# Fitting a helical minibinder to a DUF982 domain-containing protein

The surface that this minibinder covers on its target, a DUF982 domain-containing protein, is one side of a helical stretch and the loop that follows it. Alanines and larger nonpolar side chains form a hydrophobic strip, with polar and charged residues along its borders.

Target sequence: MTKNPRFLSPKRVGSYPERELDCQLAIEDVFRTVAEYAEAAGWDEREVARALIELAHNHWSALDAKERMLEEAAGAFVRRPKVH

Starting binder, 93 residues: HKLSAEEVIQKMIERRDELSDLLRGIANGSQESFDKLMDLLKSFAGLLSEDNFFFHLINVGIKRIKEGFEKGDKQTIKAVRVYFLSILRDAEQ

Co-folded model of the target and the binder:
Amino acid sequence: MTKNPRFLSPKRVGSYPERELDCQLAIEDVFRTVAEYAEAAGWDEREVARALIELAHNHWSALDAKERMLEEAAGAFVRRPKVH
Amino acid sequence: HKLSAEEVIQKMIERRDELSDLLRGIANGSQESFDKLMDLLKSFAGLLSEDNFFFHLINVGIKRIKEGFEKGDKQTIKAVRVYFLSILRDAEQ
């Protein structure tokens, strides 16, 4: 599944000035296709745009929560009871 | 008799679609999905030693599912779904 769409990769490891724009360009065609399919199914184009905004915001929040869950697991591991 | 993290991760990968579907059901308030998933995750955790980091990863997920389901917090359940599925995806690489 992860390899079905072809995406350009970042030019370098780490930060560089155009990185944010490069990411948008890399995913733009798939994004447009999703919007077009939804519109063909009968959803209004502004409805679709709003839905995509909400999905992106919700996913961003889920990534923050995942980071906190990973941190909590690390803390629990460090403080685990020792087995003798 | 405890298993390695790799062995338990593989068992979870084999049931990835089931895990994902149960989490969607929990987000929609399904008590049946909640009961089934809690039993399943506890069984995976039971195969691991507390000295294994993956044991703690599973248990944090269990805690968040309980909290989210009890409060009807769909966003917490969706976050747990992202959490587990991303862990399994990363392990396949």
């Amino acid at each position: 599944m992860t390899k079905n769409p072809r995406f350009l990769s970042p030019k370098r490891v780490g930060s560089y000035p155009e990185r944010e724009l490069d990411c948008q360009l890399a995913i733009e065609d798939v994004f447009r296709t999703v919007a077009e399919y939804a519109e063909a199914a009968g959803w209004d184009e502004r409805e679709v745009a709003r839905a995509l905004i909400e999905l992106a915001h919700n996913h961003w929040s889920a990534l923050d929560a995942k980071e906190r869950m990973l941190e909590e697991a690390a803390g629990a591991f460090v403080r685990r009871p020792k087995v003798h | 008799h405890k298993l390695s993290a790799e062995e338990v991760i593989q068992k979870m990968i084999e049931r990835r679609d089931e895990l994902s579907d149960l989490l969607r059901g929990i987000a929609n308030g399904s008590q049946e999905s909640f009961d089934k998933l809690m039993d399943l995750l506890k069984s995976f955790a039971g195969l691991l030693s507390e000295d294994n980091f993956f044991f703690h990863l599973i248990n944090v997920g269990i805690k968040r599912i309980k909290e989210g389901f009890e409060k009807g917090d769909k966003q917490t359940i969706k976050a747990v779904r992202v959490y587990f599925l991303s862990i399994l995806r990363d392990a396949e690489q």

Binder helix 3 lies along the target from Met69 to Phe77, while helix 4 covers the target from Asn58 to Leu70. All structures and outcomes here are computed rather than measured, with the effect of each replacement inferred from how a structure prediction model rates the interface. Each variant is made from, and compared with, the best design so far, called the template.

## Helix 3 and the hydrophobic strip

The first variant combines Phe53Asn and Leu57Met. In the template, binder Phe53 rests against target Ala73, Ala74 and Phe77, and binder Leu57 also meets Ala73. From what the model says, the pair likely diminishes binding, so it is set aside. Met57 keeps its contact, but Asn53 only grazes its three partners. A short polar amide probably covers this nonpolar patch poorly, although the two replacements cannot be judged separately.

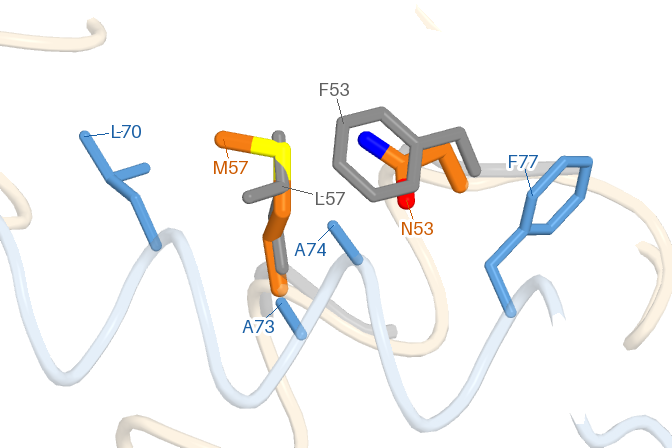
Phe53Asn and Leu57Met, with old side chains in gray, new ones in orange, and target Leu70, Ala73, Ala74 and Phe77 in blue. Throughout, dashed lines are the polar contacts of just the one model drawn; the description keeps to bonds found in a majority of the models.

Phe53Ser and Leu57Phe alter the same two contacts around target Ala73. Predicted binding, given this pair, drops sharply, and the template stands. The model cannot place the binder with confidence, leaving no new contacts to examine. Serine may leave the patch uncovered, the new ring at 57 may crowd the target helix, or both.

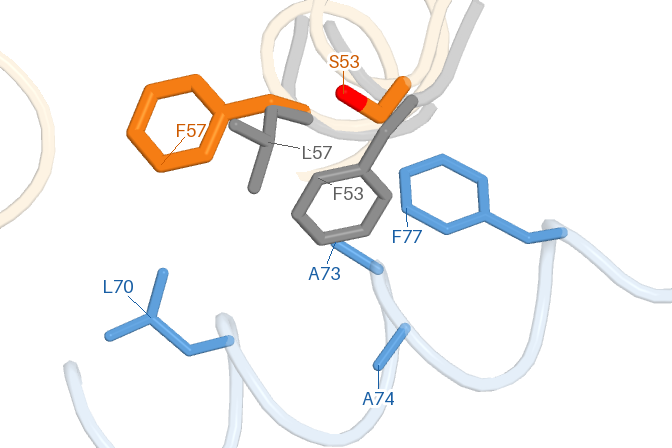
Phe53Ser and Leu57Phe beside target Leu70, Ala73, Ala74 and Phe77.

Val60Asn changes a binder residue that sits against target Met69, Glu72 and Ala73. The computed result is much weaker binding, and valine stays. No reliable arrangement of the complex emerges. Asparagine is close to valine in size, so the likely cost lies in burying an amide without hydrogen-bond partners.

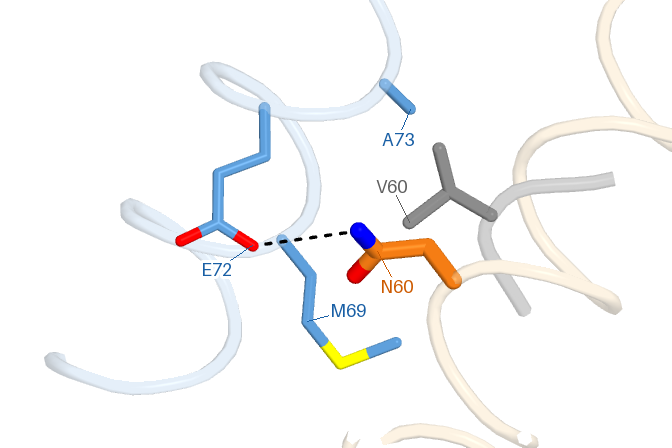
Val60Asn with target Met69, Glu72 and Ala73.

Val60Leu presents a longer nonpolar side chain to the same three target residues. It makes modelled binding far weaker and is not kept. The binder's position is again uncertain. Hydrophobicity alone does not seem to suffice, and leucine's extra reach may hold the helices apart.

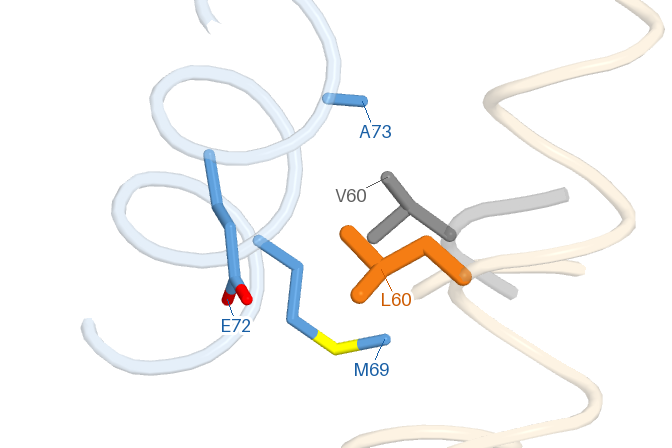
Val60Leu with target Met69, Glu72 and Ala73.

Val60Phe puts an aromatic ring where valine meets target Met69, Glu72 and Ala73. According to the model, this likely diminishes binding greatly, so the template is unchanged. There is no dependable complex to inspect, but the leucine and phenylalanine results together suggest that space at position 60 is limited.

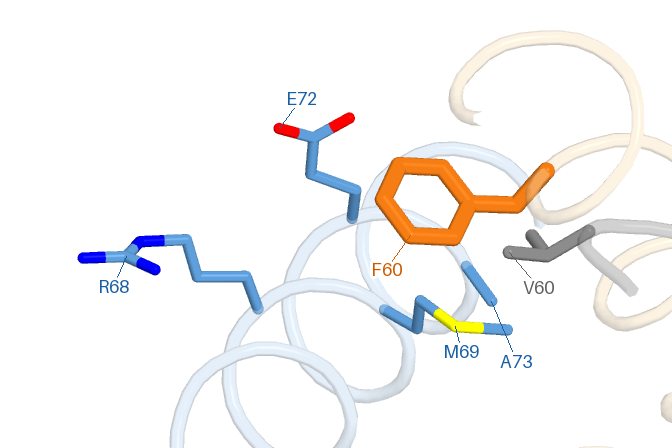
Val60Phe with target Arg68, Met69, Glu72 and Ala73.

The next variant pairs Asp51Glu with Val60Ala. Binder Asp51, in a loop, forms a salt bridge with target Arg80, while Val60 occupies its site beside target Met69, Glu72 and Ala73. Predicted binding stays about level, and neither replacement is adopted from this variant.

Glu51 keeps the salt bridge and also lies against Arg80. Ala60 retains Met69 and Glu72 but no longer reaches Ala73. Elsewhere, binder Phe53 and Leu57 gain contact with target Leu70, and Leu57 with target Met69. In exchange, binder Arg64 loses its salt bridge to target Glu72, and binder Ala79 and Tyr83 part from target Ala62 and Leu70, respectively. These gains and losses may offset one another.

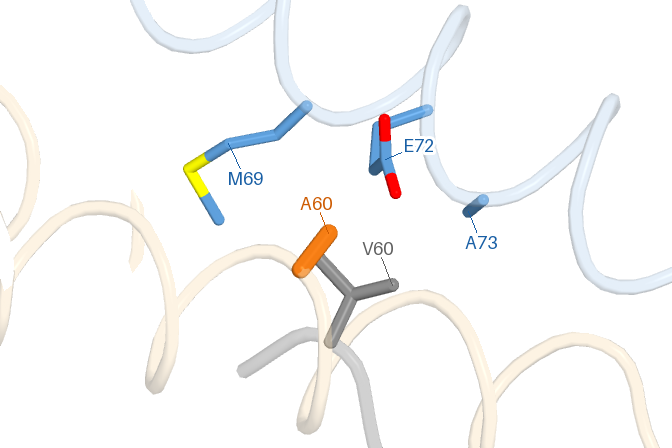
Val60Ala with target Met69, Glu72 and Ala73.

Phe53Met exchanges the ring covering target Ala73, Ala74 and Phe77 for a flexible chain. The calculation gives essentially unaltered binding, and phenylalanine remains. Met53 reaches all three partners, which suggests that this position calls for nonpolar bulk but need not be aromatic.

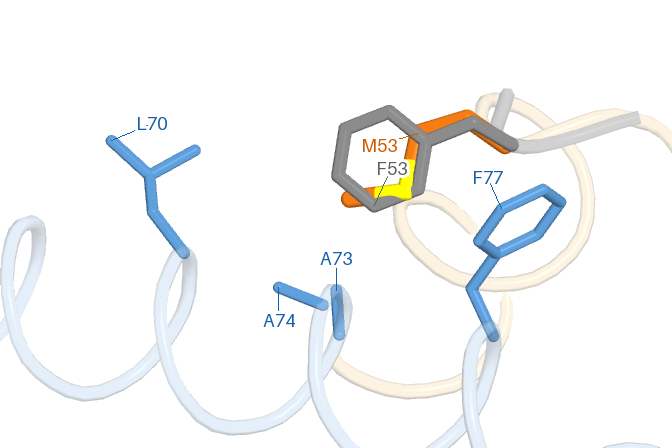
Phe53Met beside target Leu70, Ala73, Ala74 and Phe77.

Another variant joins Arg24Leu to Val60Ala. Binder Arg24, in helix 1, has no lasting contact with the target, whereas Val60 touches target Met69, Glu72 and Ala73. The pair makes predicted binding stronger, and both replacements enter the template.

Leu24 makes no consistent target contact either. Ala60 gives up Ala73, and the surrounding gains and losses match those of the Asp51Glu and Val60Ala variant, including the new packing of binder Phe53 and Leu57 on target Leu70. A smaller residue plausibly lets helix 3 settle closer. Yet the same rearrangement comes with no predicted gain in that earlier variant, so the contacts do not explain the difference, and neither replacement can take sole credit.

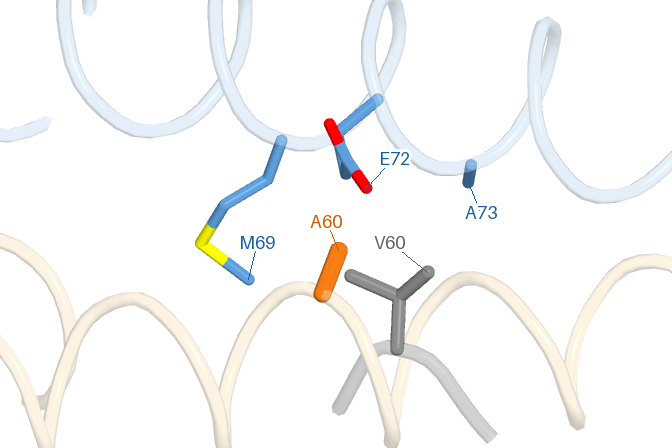
Val60Ala facing target Met69, Glu72 and Ala73.

## Helix 4 and the charged borders

Ala60Val restores valine where alanine touches target Met69 and Glu72, and the accompanying Tyr83Gln removes a binder ring that lies on target Lys66 and Met69. The model indicates that the pair likely weakens binding severely, and it is set aside. No trustworthy placement is found. Since valine is compatible with a defined complex in the starting design, suspicion falls on the loss of tyrosine, though both changes may contribute.

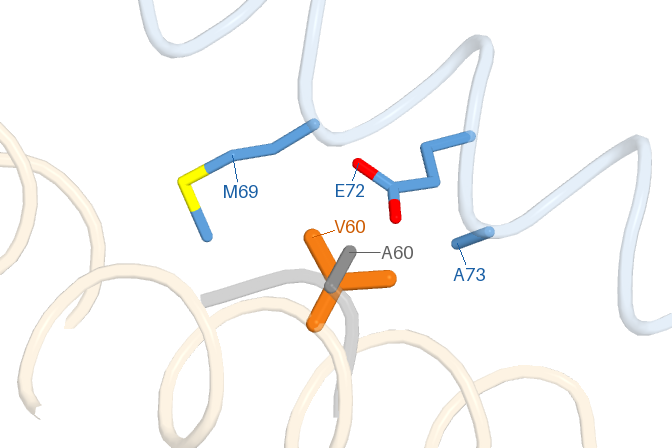
Ala60Val with target Met69, Glu72 and Ala73.

Asp51Tyr and Gln75Leu act at opposite ends of the site. Binder Asp51 pairs with target Arg80, and binder Gln75 hydrogen-bonds to target His57, Asn58 and Ser61. Given these replacements, computed binding drops, and the template stands.

Tyr51 lies against target Arg80 and Val83 and hydrogen-bonds to the target backbone at Pro81 and Val83, while binder Glu50 gains contact with Pro81. However, the Arg80 salt bridge is gone, Leu75 keeps only packing against Ser61, and binder Lys78 loses its salt bridge to target Glu54. The lost polar interactions probably outweigh the new loop contacts.

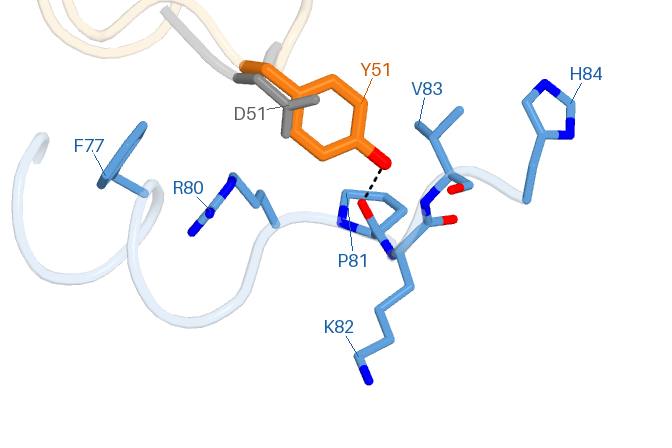
Asp51Tyr near target Phe77, Arg80, Pro81 and Val83.

Tyr83Glu changes only the binder ring that covers target Lys66 and Met69. The computed outcome is far weaker binding, so tyrosine stays. The model no longer settles on a bound arrangement. Although glutamate could in principle pair with lysine, this site seems to need a broad surface against the methionine and the hydrocarbon part of the lysine, which would also fit the Tyr83Gln variant.

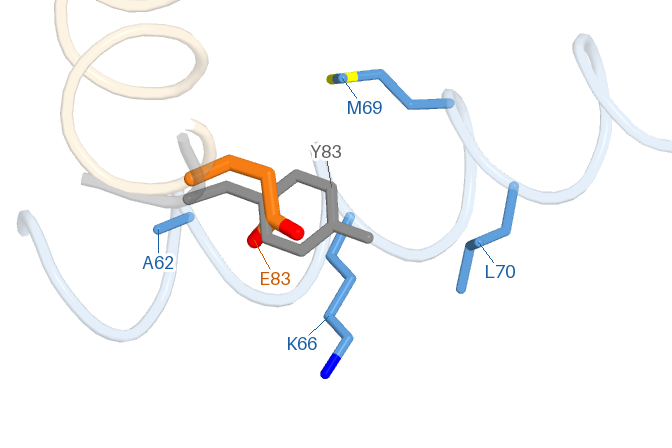
Tyr83Glu among target Ala62, Lys66, Met69 and Leu70.

Arg64Glu reverses a charge on helix 3. In the current template, binder Arg64 forms a salt bridge with target Asp64 and touches target Met69 and the positively charged Arg68. The replacement makes modelled binding stronger and joins the template. Glu64 keeps both packing contacts and trades the Asp64 salt bridge for one with Arg68. The likely gain comes from turning repulsion between two arginines into attraction. An existing salt bridge has to be weighed against all the other charges nearby.

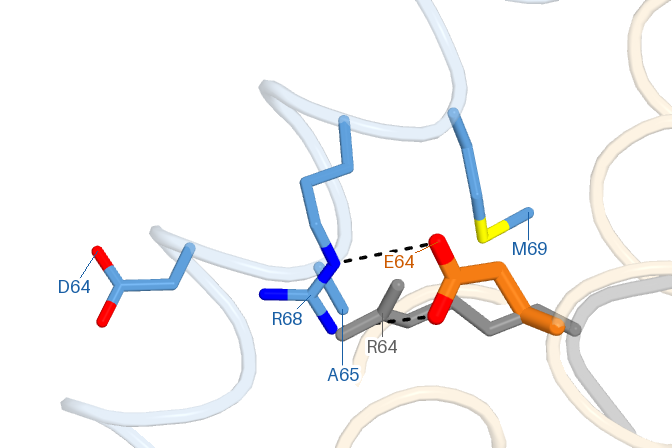
Arg64Glu with target Asp64, Ala65, Arg68 and Met69.

Lys36Glu and Asp51Glu come together next. Binder Lys36, in helix 2, has no regular partner on the target, and Asp51 pairs with target Arg80. From what the model says, they likely have little effect on binding, and neither is kept. Glu36 also finds no partner, while Glu51 preserves the salt bridge and adds packing against Arg80. Either acid appears able to serve in this loop.

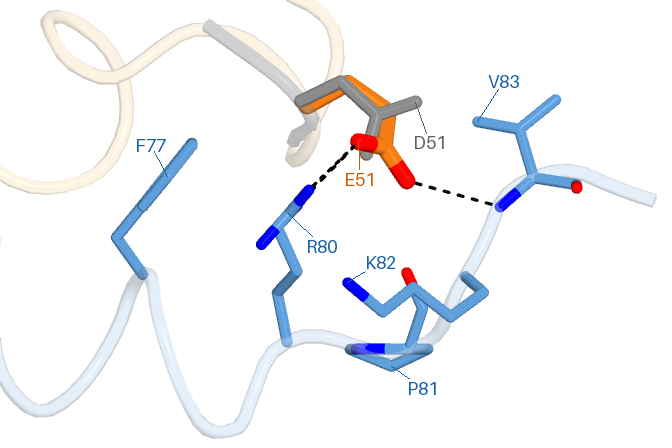
Asp51Glu near target Phe77, Arg80 and Pro81.

## Packing around the helices and the C-terminus

Ala79Gly removes a methyl group on binder helix 4 that now rests against target Ser61. Predicted binding rises, and Gly79 is carried forward. Glycine only brushes target Asn58, Ser61, Ala62 and Ala65, and binder Gln75 loses its hydrogen bond to target His57, so the contacts offer no clear explanation. Removing the methyl may ease a tight approach between the helices, enough to outweigh glycine's usual cost to helix stability.

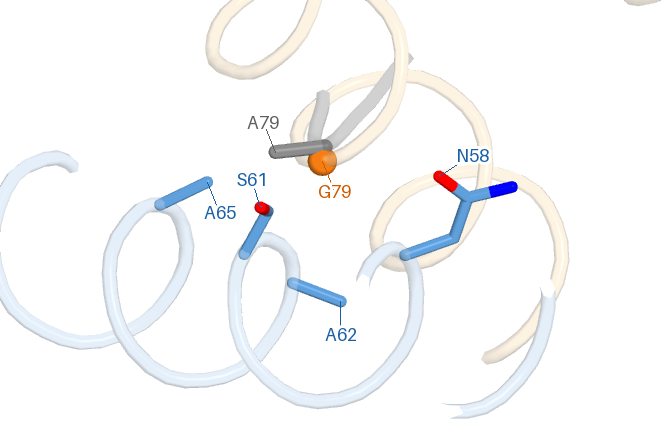
Ala79Gly opposite target Asn58, Ser61, Ala62 and Ala65.

Gln93Met changes the binder's C-terminal residue, which has no persistent contact with the target. Computed binding is essentially unaltered, and the template keeps glutamine. Methionine gains no stable contact, consistent with a position outside the interface.

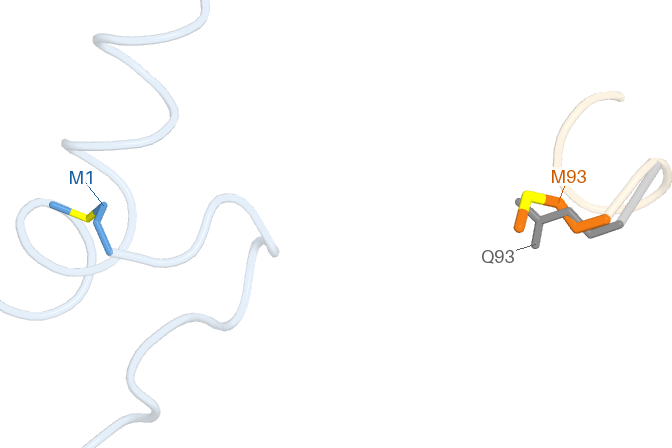
Gln93Met with target Met1.

His56Tyr and Val80Ile enlarge two binder residues, the first lying on target Ala73, Ala76 and Phe77 and the second on target Met69. The pair makes predicted binding little different and is not adopted. Both new residues keep those partners, and Tyr56 also reaches target Arg80, while binder Glu64 loses contact with Met69. These positions seem to tolerate a little more bulk, at least in combination.

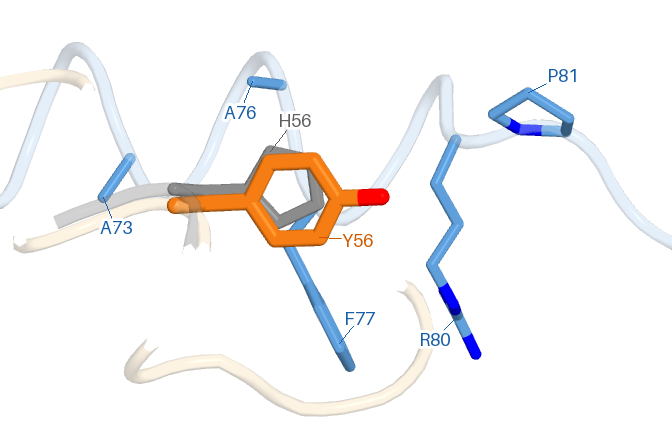
His56Tyr beside target Ala73, Ala76, Phe77 and Arg80.

Val82Gln lengthens a binder side chain that sits against target Ala62. By the model's account, it likely diminishes binding, and valine is retained. Gln82 leaves Ala62 and leans on target Asn58 instead. A compact nonpolar group is probably a better match for the alanine methyl than a flexible amide.

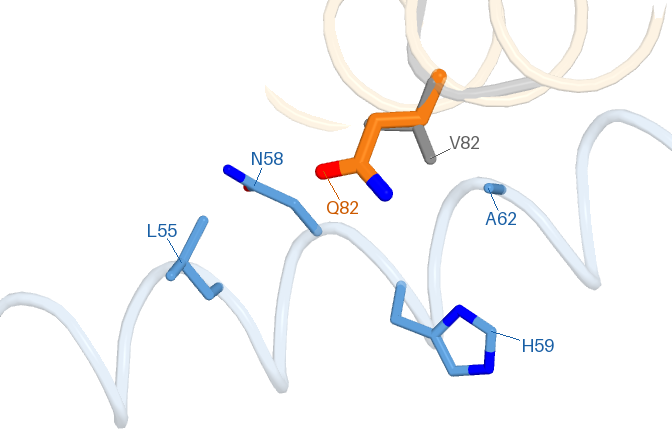
Val82Gln with target Leu55, Asn58, His59 and Ala62.

## The whole interface

The best design of the series carries Arg24Leu, Val60Ala, Arg64Glu and Ala79Gly. Its predicted binding is far better than that of the starting design, and its interface is modelled with confidence.

Its sequence: HKLSAEEVIQKMIERRDELSDLLLGIANGSQESFDKLMDLLKSFAGLLSEDNFFFHLINAGIKEIKEGFEKGDKQTIKGVRVYFLSILRDAEQ

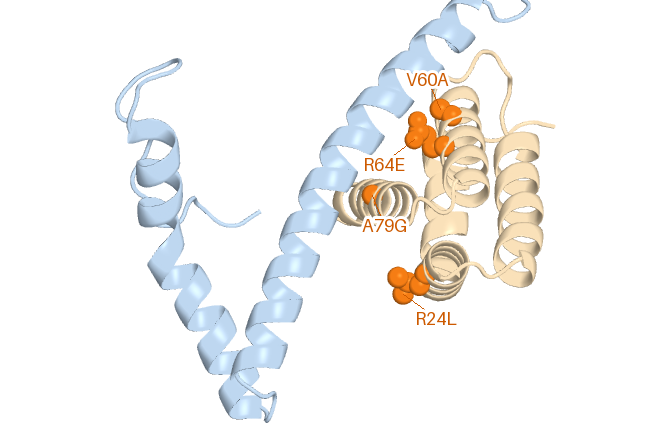
The whole complex, with the target in pale blue, the binder in pale orange, and side chains that differ from the start as orange spheres.

The predictions favor a binder that covers the target's hydrophobic strip with substantial side chains. Phenylalanine or methionine at binder position 53, together with His56 and Leu57, covers the region around target Ala73 and Phe77. Binder Val80, Tyr83 and Phe84 gather around target Met69, and binder Val82 meets target Ala62. Where the helices approach closely, the favored design has small residues, alanine at 60 and glycine at 79.

At the borders, the predictions favor complementary polar groups: an acid at binder position 51 for target Arg80, and glutamate at 64 for target Arg68. The modelled interface also pairs binder Lys63 and Lys78 with target Glu72 and Glu54, respectively, and binder Gln75 with target Asn58 and Ser61.

The computed results argue against asparagine or anything bulkier than valine at binder position 60, against giving up the ring at 83, and against glutamine at 82. With less certainty, because the evidence comes from paired replacements, they also discourage small polar residues at 53 and trading the polar pairings at 51 and 75 for more hydrophobic contacts.